# Nanobody variants against a bacterial SMI1/KNR4 protein

The target was a bacterial protein of the SMI1/KNR4 (SUKH-1) family, or possibly one domain of it. Its binding site combined helices, strands and glycine-rich loops.

Target sequence: MSLTMNPPPLSEAVEIFLSRVDFTLPEGYERFIRSSNGAEGFLKNAYVILWPIEDLFTHNEGYRVEEYAPGFFIIGSDGGGTSYAVDKQTGALYEMPFIGMSREEASWVAKDFDDFIDRA

Starting nanobody (VHH), numbered sequentially rather than by an antibody scheme: EVQLVESGGGVVQPGRSLRLSCAASGFTISSFPMSWVRQAPGKGLEWIGDILPSGFINYNPSLKSLVTISRDDSTNTLYLQMNSLRAEDTAIYYCAKAEPIFGRMGLLWGKGTLVTVSS

Computed backbone of the complex, before any changes:
């Protein structure tokens, strides 16, 4: 694994972010954001960009995720036009295209965030 | 009527720069994510990047050092600046806007503009 980890966010930024989240964050992802405000690099078989928490809501609003792929929350991308998203109900990780985004185009990747990090 | 019209393509020598334009009409370009994609002969589509309503830009990391995406809201125009062009950058370049269609995402594409990098 060769992700470059960002510095941890300010604890106040984490509190603000968590107050805005309207679903149960995957436990592994919540632990991750407390120690690393995003990351970027190659995992085993994939390029992974995880966005800083300050940008997440603005990005999800800009991509209109609730309109196009309701029930998903995007946390990053592969850098090639594919997003990585959390299913708000199950906590599983999916990938779906930025262009042509929909639940039908979403593909399951991992059962949770820890699994996602181990599989990539 | 919603339209996207790419322009600025042509034949250029390796190592040169080129700026492509995408003129949008029928909608406000700054209200949607806008993408650049390309298709080289005999290849699939390659995502170059997008610009979000906020102005944040996502790039394909393999192209990040070679391209710059920008948007001029006053002219409702999207741009792709390409530098240090190589033969493998020969492709049809499209700008794209995703639109929801019942049960699926539709895409609004331009006709594309051909860039040929040739000595």
């Amino acid at each position: 694994m060769s992700l470059t980890m960002n510095p941890p966010p300010l604890s106040e930024a984490v509190e603000i972010f968590l107050s805005r989240v309207d679903f149960t964050l995957p436990e592994g992802y919540e632990r991750f954001i407390r120690s690393s405000n995003g990351a970027e690099g190659f995992l085993k078989n994939a390029y992974v960009i995880l966005w800083p928490i300050e940008d997440l809501f603005t990005h999800n609003e800009g991509y209109r995720v609730e309109e196009y792929a309701p029930g998903f929350f995007i946390i990053g991308s592969d850098g090639g036009g594919t997003s990585y998203a959390v299913d708000k109900q199950t906590g599983a990780l999916y990938e779906m295209p930025f262009i042509g985004m929909s639940r039908e185009e979403a593909s399951w990747v991992a059962k949770d965030f820890d699994d996602f990090i181990d599989r990539a | 009527e919603v339209q996207l019209v790419e322009s600025g393509g042509g034949v250029v020598q390796p190592g040169r720069s080129l700026r492509l334009s995408c003129a949008a009409s029928g909608f406000t370009i700054s209200s949607f994510p806008m993408s650049w994609v390309r298709q080289a002969p005999g290849k699939g589509l390659e995502w170059i990047g997008d610009i979000l309503p906020s102005g944040f830009i996502n790039y394909n990391p393999s192209l990040k050092s070679l391209v710059t995406i920008s948007r001029d809201d006053s002219t409702n125009t999207l741009y792709l600046q390409m530098n240090s062009l190589r033969a493998e950058d020969t492709a049809i370049y499209y700008c794209a806007k995703a639109e929801p269609i019942f049960g699926r995402m539709g895409l609004l594409w331009g006709k594309g503009t051909l860039v040929t990098v040739s000595s």

Initially, the binder's CDR2 lay against the target's helical residues H59, G62 and Y63. CDR1 reached target G62 to R64 and I99, CDR3 met Y68 and the loop around I99, and the framework covered target G79 to G81.

All structures and binding effects described here are computational predictions, not experimental observations. Each candidate was built from and compared with the reference, the best design up to that point.

## 1. F32H+F56L

Binder F32 in CDR1 rested against target R64, and F56 in CDR2 against target H59. The mutations were predicted to stabilize the complex, and this candidate became the reference. H32 made no lasting contact, while L56 touched target T58 as well as H59. Leucine may have fitted the helix better, although neither mutation was tested alone.

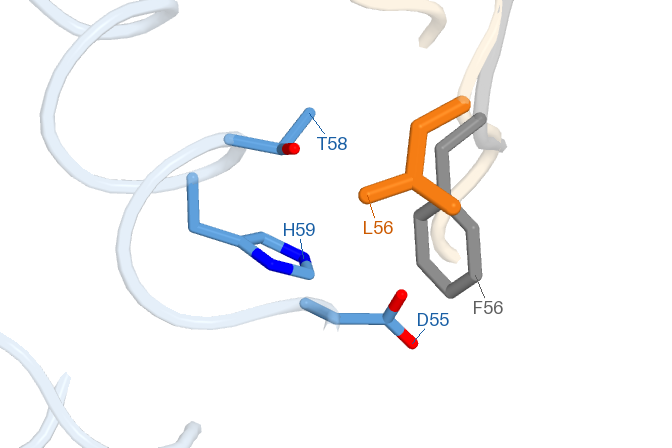
F56L beside target D55, T58 and H59, with the old side chain gray, the new one orange and target residues blue. Throughout, dashed lines are the polar contacts of just the one model drawn; only those that persist from model to model count as bonds in the text.

## 2. S35I+G103Y

Binder S35 packed against target I99, and G103 in CDR3 grazed target Y68. Predicted affinity was much lower. Both replacements kept the same partners, but among other rearrangements, binder N58 lost its hydrogen bond to target Y63. The added bulk may have disturbed the seating of CDR2.

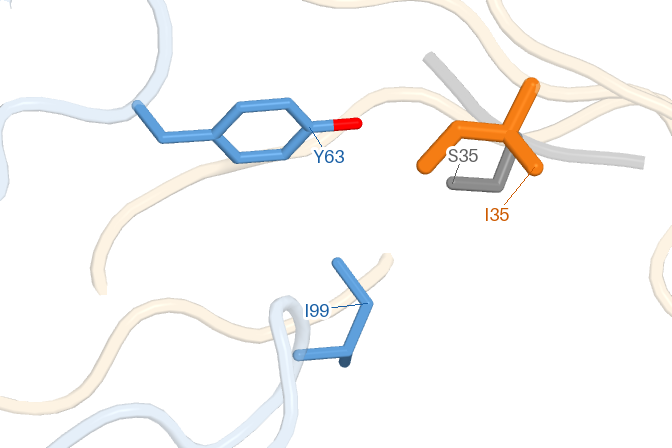
S35I with target Y63 and I99.

## 3. L56H

Binder L56 lay against target T58 and H59. With histidine there, the candidate was expected to be a far weaker binder. No reliable pose emerged, so new contacts could not be assigned. A polar ring was probably a poor substitute for leucine's aliphatic packing.

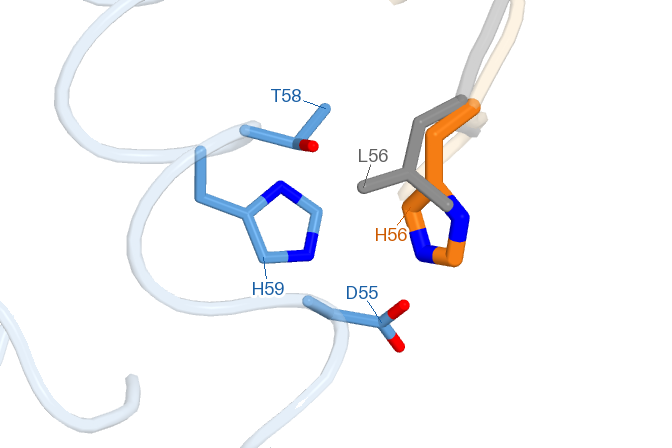
L56H near target D55, T58 and H59.

## 4. P33I+L56F

Binder P33 touched target Y63, while L56 covered target T58 and H59. The pair was predicted to be strongly deleterious, and the binder could not be placed with confidence. Because the starting design had docked with F56, suspicion fell more on P33I, which may have loosened CDR1, but its effect was not isolated.

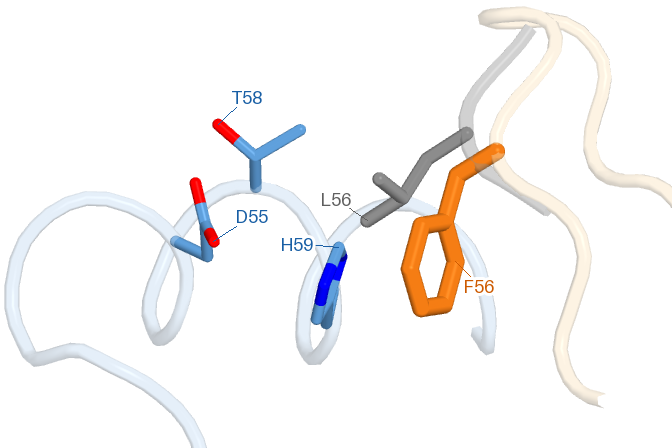
L56F alongside target D55, T58 and H59.

## 5. L52V+P53Y

In the binder's CDR2, L52 contacted target H59 and Y63, and P53 brushed target G62. The modelled interface deteriorated severely, leaving no trustworthy pose. Shortening the leucine while replacing a rigid proline with a large ring plausibly spoiled the loop's fit to the helix.

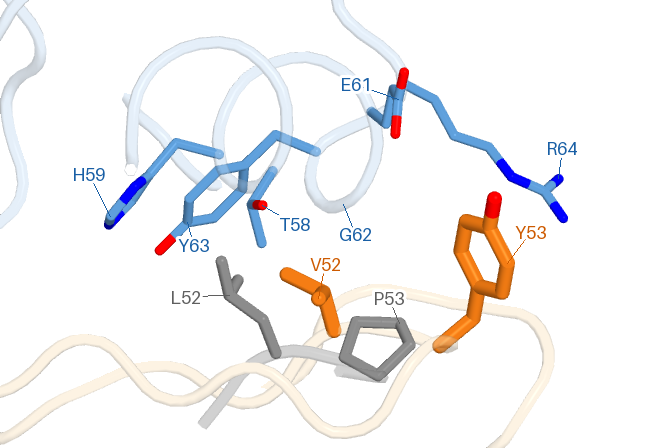
L52V+P53Y with target T58, H59 and E61 to R64.

## 6. F102D

Binder F102 in CDR3 had no consistent partner on the target. Its mutation to aspartate was predicted to be neutral, so the reference stood. D102 was likewise unengaged, which probably explains why such different chemistry was tolerated. Elsewhere, binder L56 gained a contact with target D55.

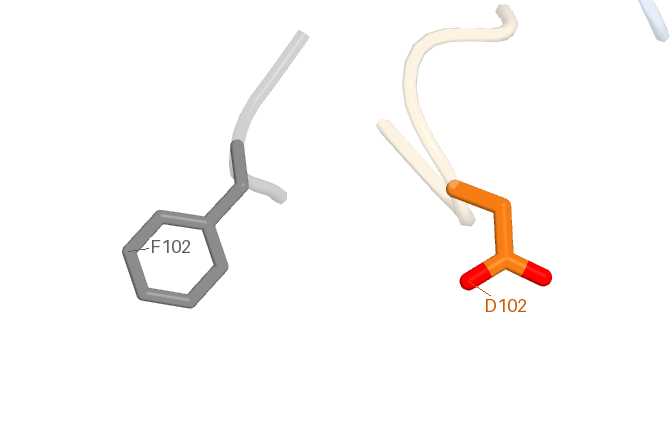
F102D, with the old binder laid onto the new pose and no target residue close enough to draw.

## 7. P100L

Binder P100 sat against target Y68. Leucine left predicted affinity about the same and was not kept. L100 also packed against Y68, suggesting that either nonpolar side chain could serve this aromatic surface.

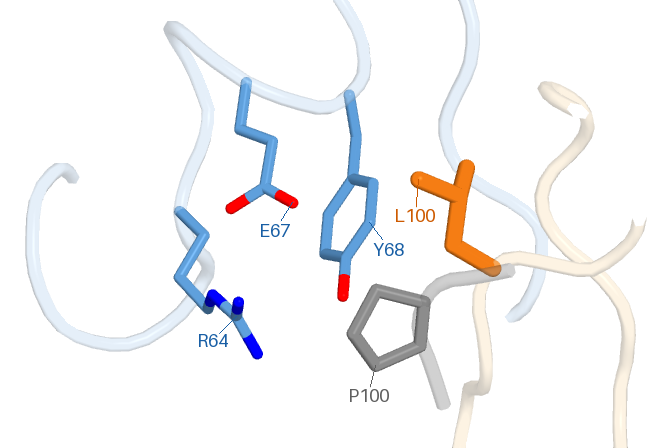
P100L near target R64, E67 and Y68.

## 8. N58Y+P100I

Binder N58 hydrogen-bonded to target H59 and Y63, and P100 touched target Y68. Together the mutations were predicted to destabilize the complex greatly, and no dependable pose was found. Since position 100 had accepted leucine, losing asparagine's compact hydrogen-bonding amide seemed the likelier cause, though isoleucine could have contributed.

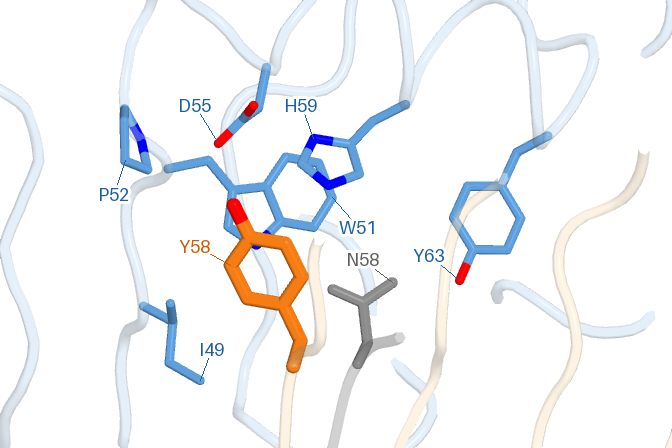
N58Y among target I49, W51, P52, D55, H59 and Y63.

## 9. G103M

Binder G103 made only glancing contact with target Y68. Predicted affinity was higher with methionine, and the mutation joined the reference. M103 itself held no steady contact. Binder A98 now reached target I99, while binder M105 left target Y68 and G100. The benefit may therefore have come indirectly, from reshaping CDR3 or restricting a flexible glycine position.

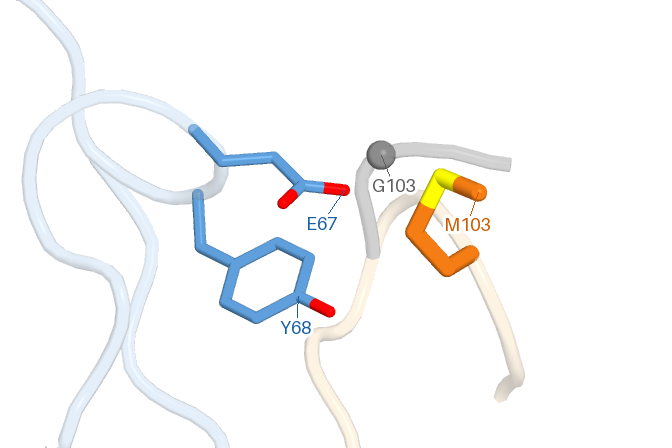
G103M with target E67 and Y68.

## 10. L52V+I101L

Binder L52 spanned target H59 and Y63, whereas I101 had no regular partner. This candidate was expected to be a much weaker binder. V52 kept Y63 but lost H59, and L101 only skimmed target Y68 and M101. Both candidates containing L52V fared badly, consistent with valine being too short, although it was never tried alone.

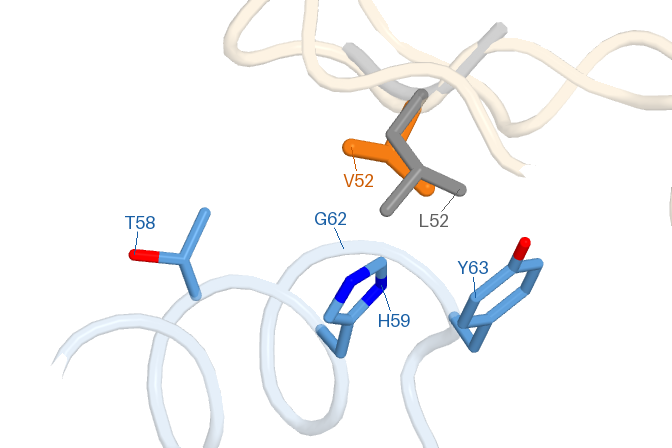
L52V beside target T58, H59, G62 and Y63.

## 11. S35W+I101R

Binder S35 contacted target I99, and I101 lacked any stable contact. The combination was predicted to be deleterious. W35 reached target Y63 as well as I99, and R101 found no partner, while the pose shifted and binder A98 lost target I99. As with S35I, a larger residue may have displaced useful contacts nearby.

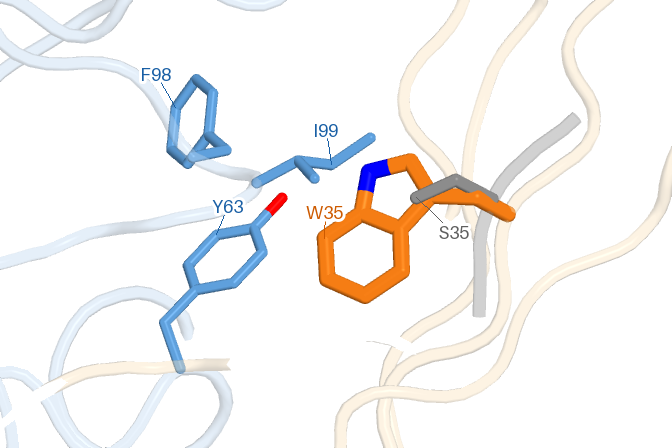
S35W with target Y63, F98 and I99.

## 12. P53L+F102N

Binder P53 rested on target G62, while F102 remained unengaged. Predicted affinity fell sharply. L53 met target R64 instead, N102 stayed free, and binder L56 lost target T58. New hydrogen bonds from binder S31 and H32 to R64 did not rescue the design. Proline may have been needed to hold CDR2 in shape.

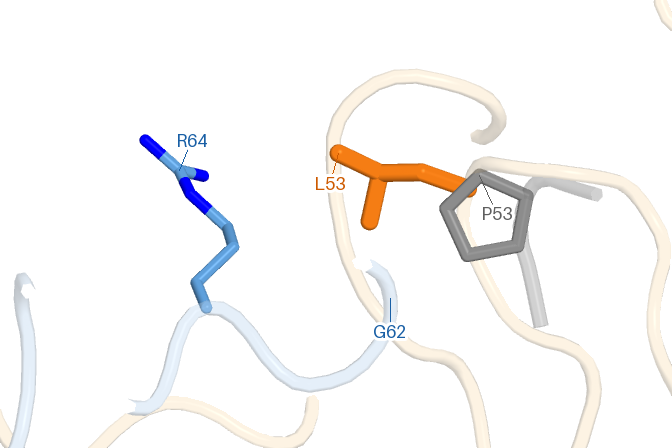
P53L near target G62 and R64.

## 13. P53N+L56Y

Binder P53 touched target G62, and L56 touched target T58 and H59. The modelled interface deteriorated badly, and the binder's position became uncertain. Both mutations put more polar groups at packing positions, which probably suited the helix poorly.

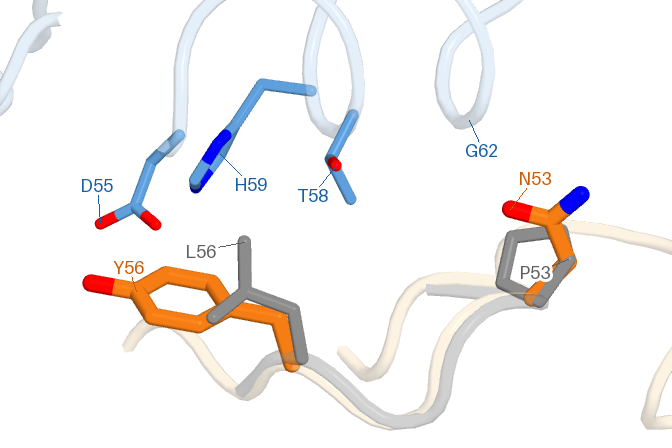
P53N+L56Y with target D55, T58, H59 and G62.

## 14. P53Y+P100M

The binder's prolines P53 and P100 lay against target G62 and Y68, respectively. Replacing both was predicted to be highly destabilizing. Y53 still touched G62, while M100 exchanged Y68 packing for a backbone hydrogen bond with target G100. The contacts alone did not explain so large a loss, and reduced loop rigidity was one possibility.

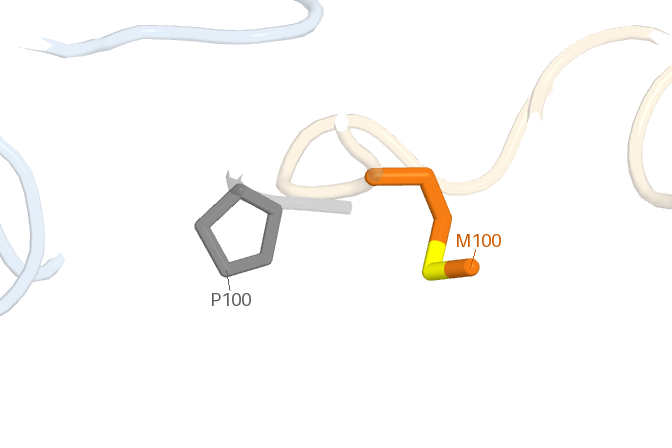
P100M, with the old binder overlaid on the new pose and no target residue within drawing range.

## 15. E99L+P100F

Binder E99 lightly touched target G100, and binder P100 packed against target Y68. A far weaker binder was expected from this pair. L99 had no persistent contact, F100 met target Y68 and M101, and binder L56 lost target T58. Removing a negative charge near target R64, or accommodating a bulky ring, may have outweighed the added packing.

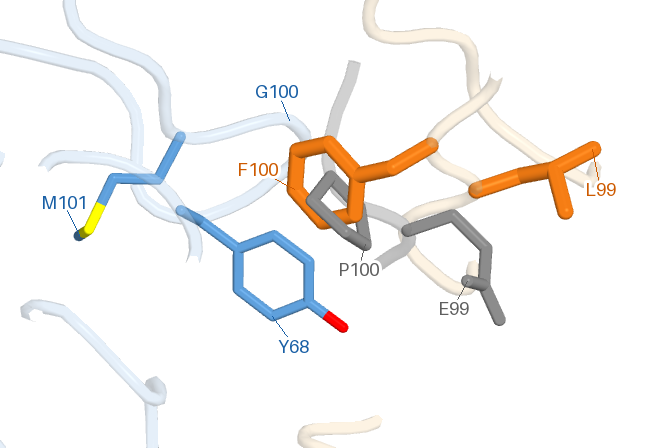
E99L+P100F beside target Y68, G100 and M101.

## 16. M105S

In the current reference, binder M105 no longer held a steady target contact. Serine was predicted to be neutral and was not adopted. S105 was equally unengaged, although binder E99 gained a hydrogen bond to target Y68. The methionine apparently contributed little in this background.

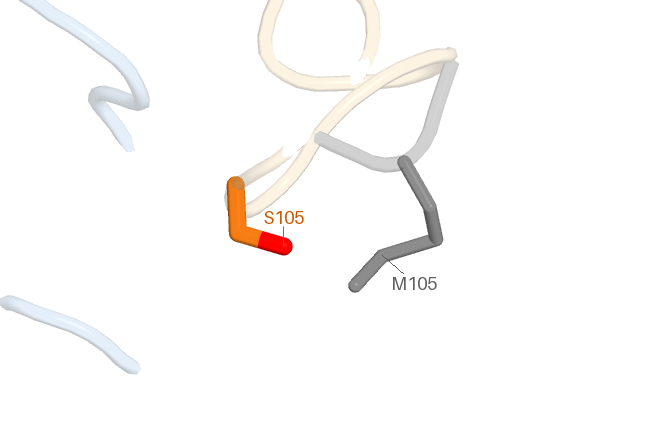
M105S, with the old binder superimposed on the new pose and no target residue near enough to show.

## 17. F102D+R104S

Neither F102 nor R104 of the binder touched the target consistently. The modelled interface improved, and this candidate became the reference. D102 and S104 also stayed clear, but binder E99 gained packing with target Y68, and binder L107 with target G100. A less bulky, more negative CDR3 may have settled better. F102D alone had been neutral before G103M was added, so the benefit could reflect R104S or the combination.

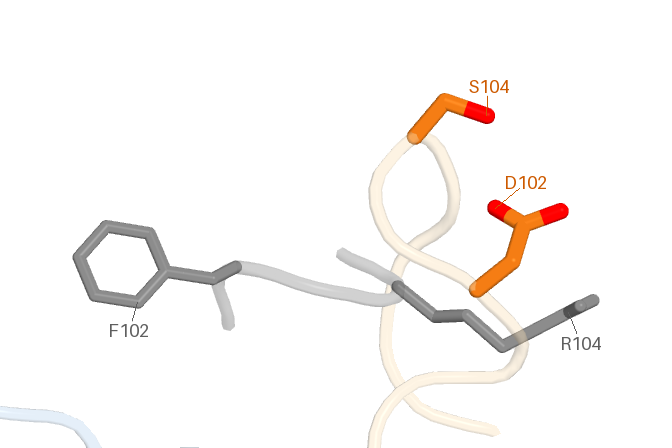
F102D+R104S, with the old binder laid over the new pose and no target residue close enough to appear.

## What the predictions favored

The best design was candidate 17, carrying F32H+F56L+F102D+G103M+R104S. It had a confidently modelled interface and was expected to be a much stronger binder than the starting nanobody.

Final sequence: EVQLVESGGGVVQPGRSLRLSCAASGFTISSHPMSWVRQAPGKGLEWIGDILPSGLINYNPSLKSLVTISRDDSTNTLYLQMNSLRAEDTAIYYCAKAEPIDMSMGLLWGKGTLVTVSS

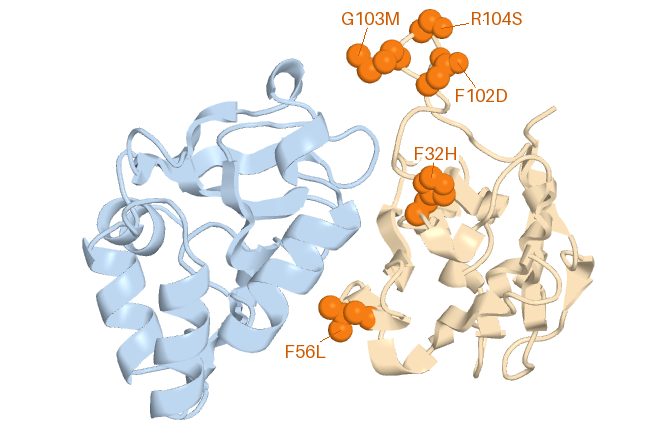
The final complex, with the target pale blue, the binder pale orange and side chains that differ from the start as orange spheres.

Against the target helix from T58 to Y63, the predictions favored a closely fitted CDR2: leucines at binder positions 52 and 56 for packing, proline at 53, and the short polar side chains of D50 and N58 for hydrogen bonds to Y63. Binder P33 also packed against that tyrosine.

Target I99 was surrounded by binder S35, A98, L107 and W109, with a small residue apparently preferred at 35. Binder E99 formed a salt bridge with target R64, and proline or leucine at binder position 100 suited target Y68. Framework W47 and P61 covered the target's glycine-rich loop and nearby strand residues, but were never varied.

Overall, the predictions favored preserving this core and avoiding bulk at binder position 35, a shorter side chain at 52, loss of proline at 53, and aromatic rings at 56 or 58, though most of that evidence came from paired mutations. The most room for adjustment lay at CDR3 positions 102 to 105, where methionine at 103 and the pairing of aspartate at 102 with serine at 104 were favored without steadily touching the target.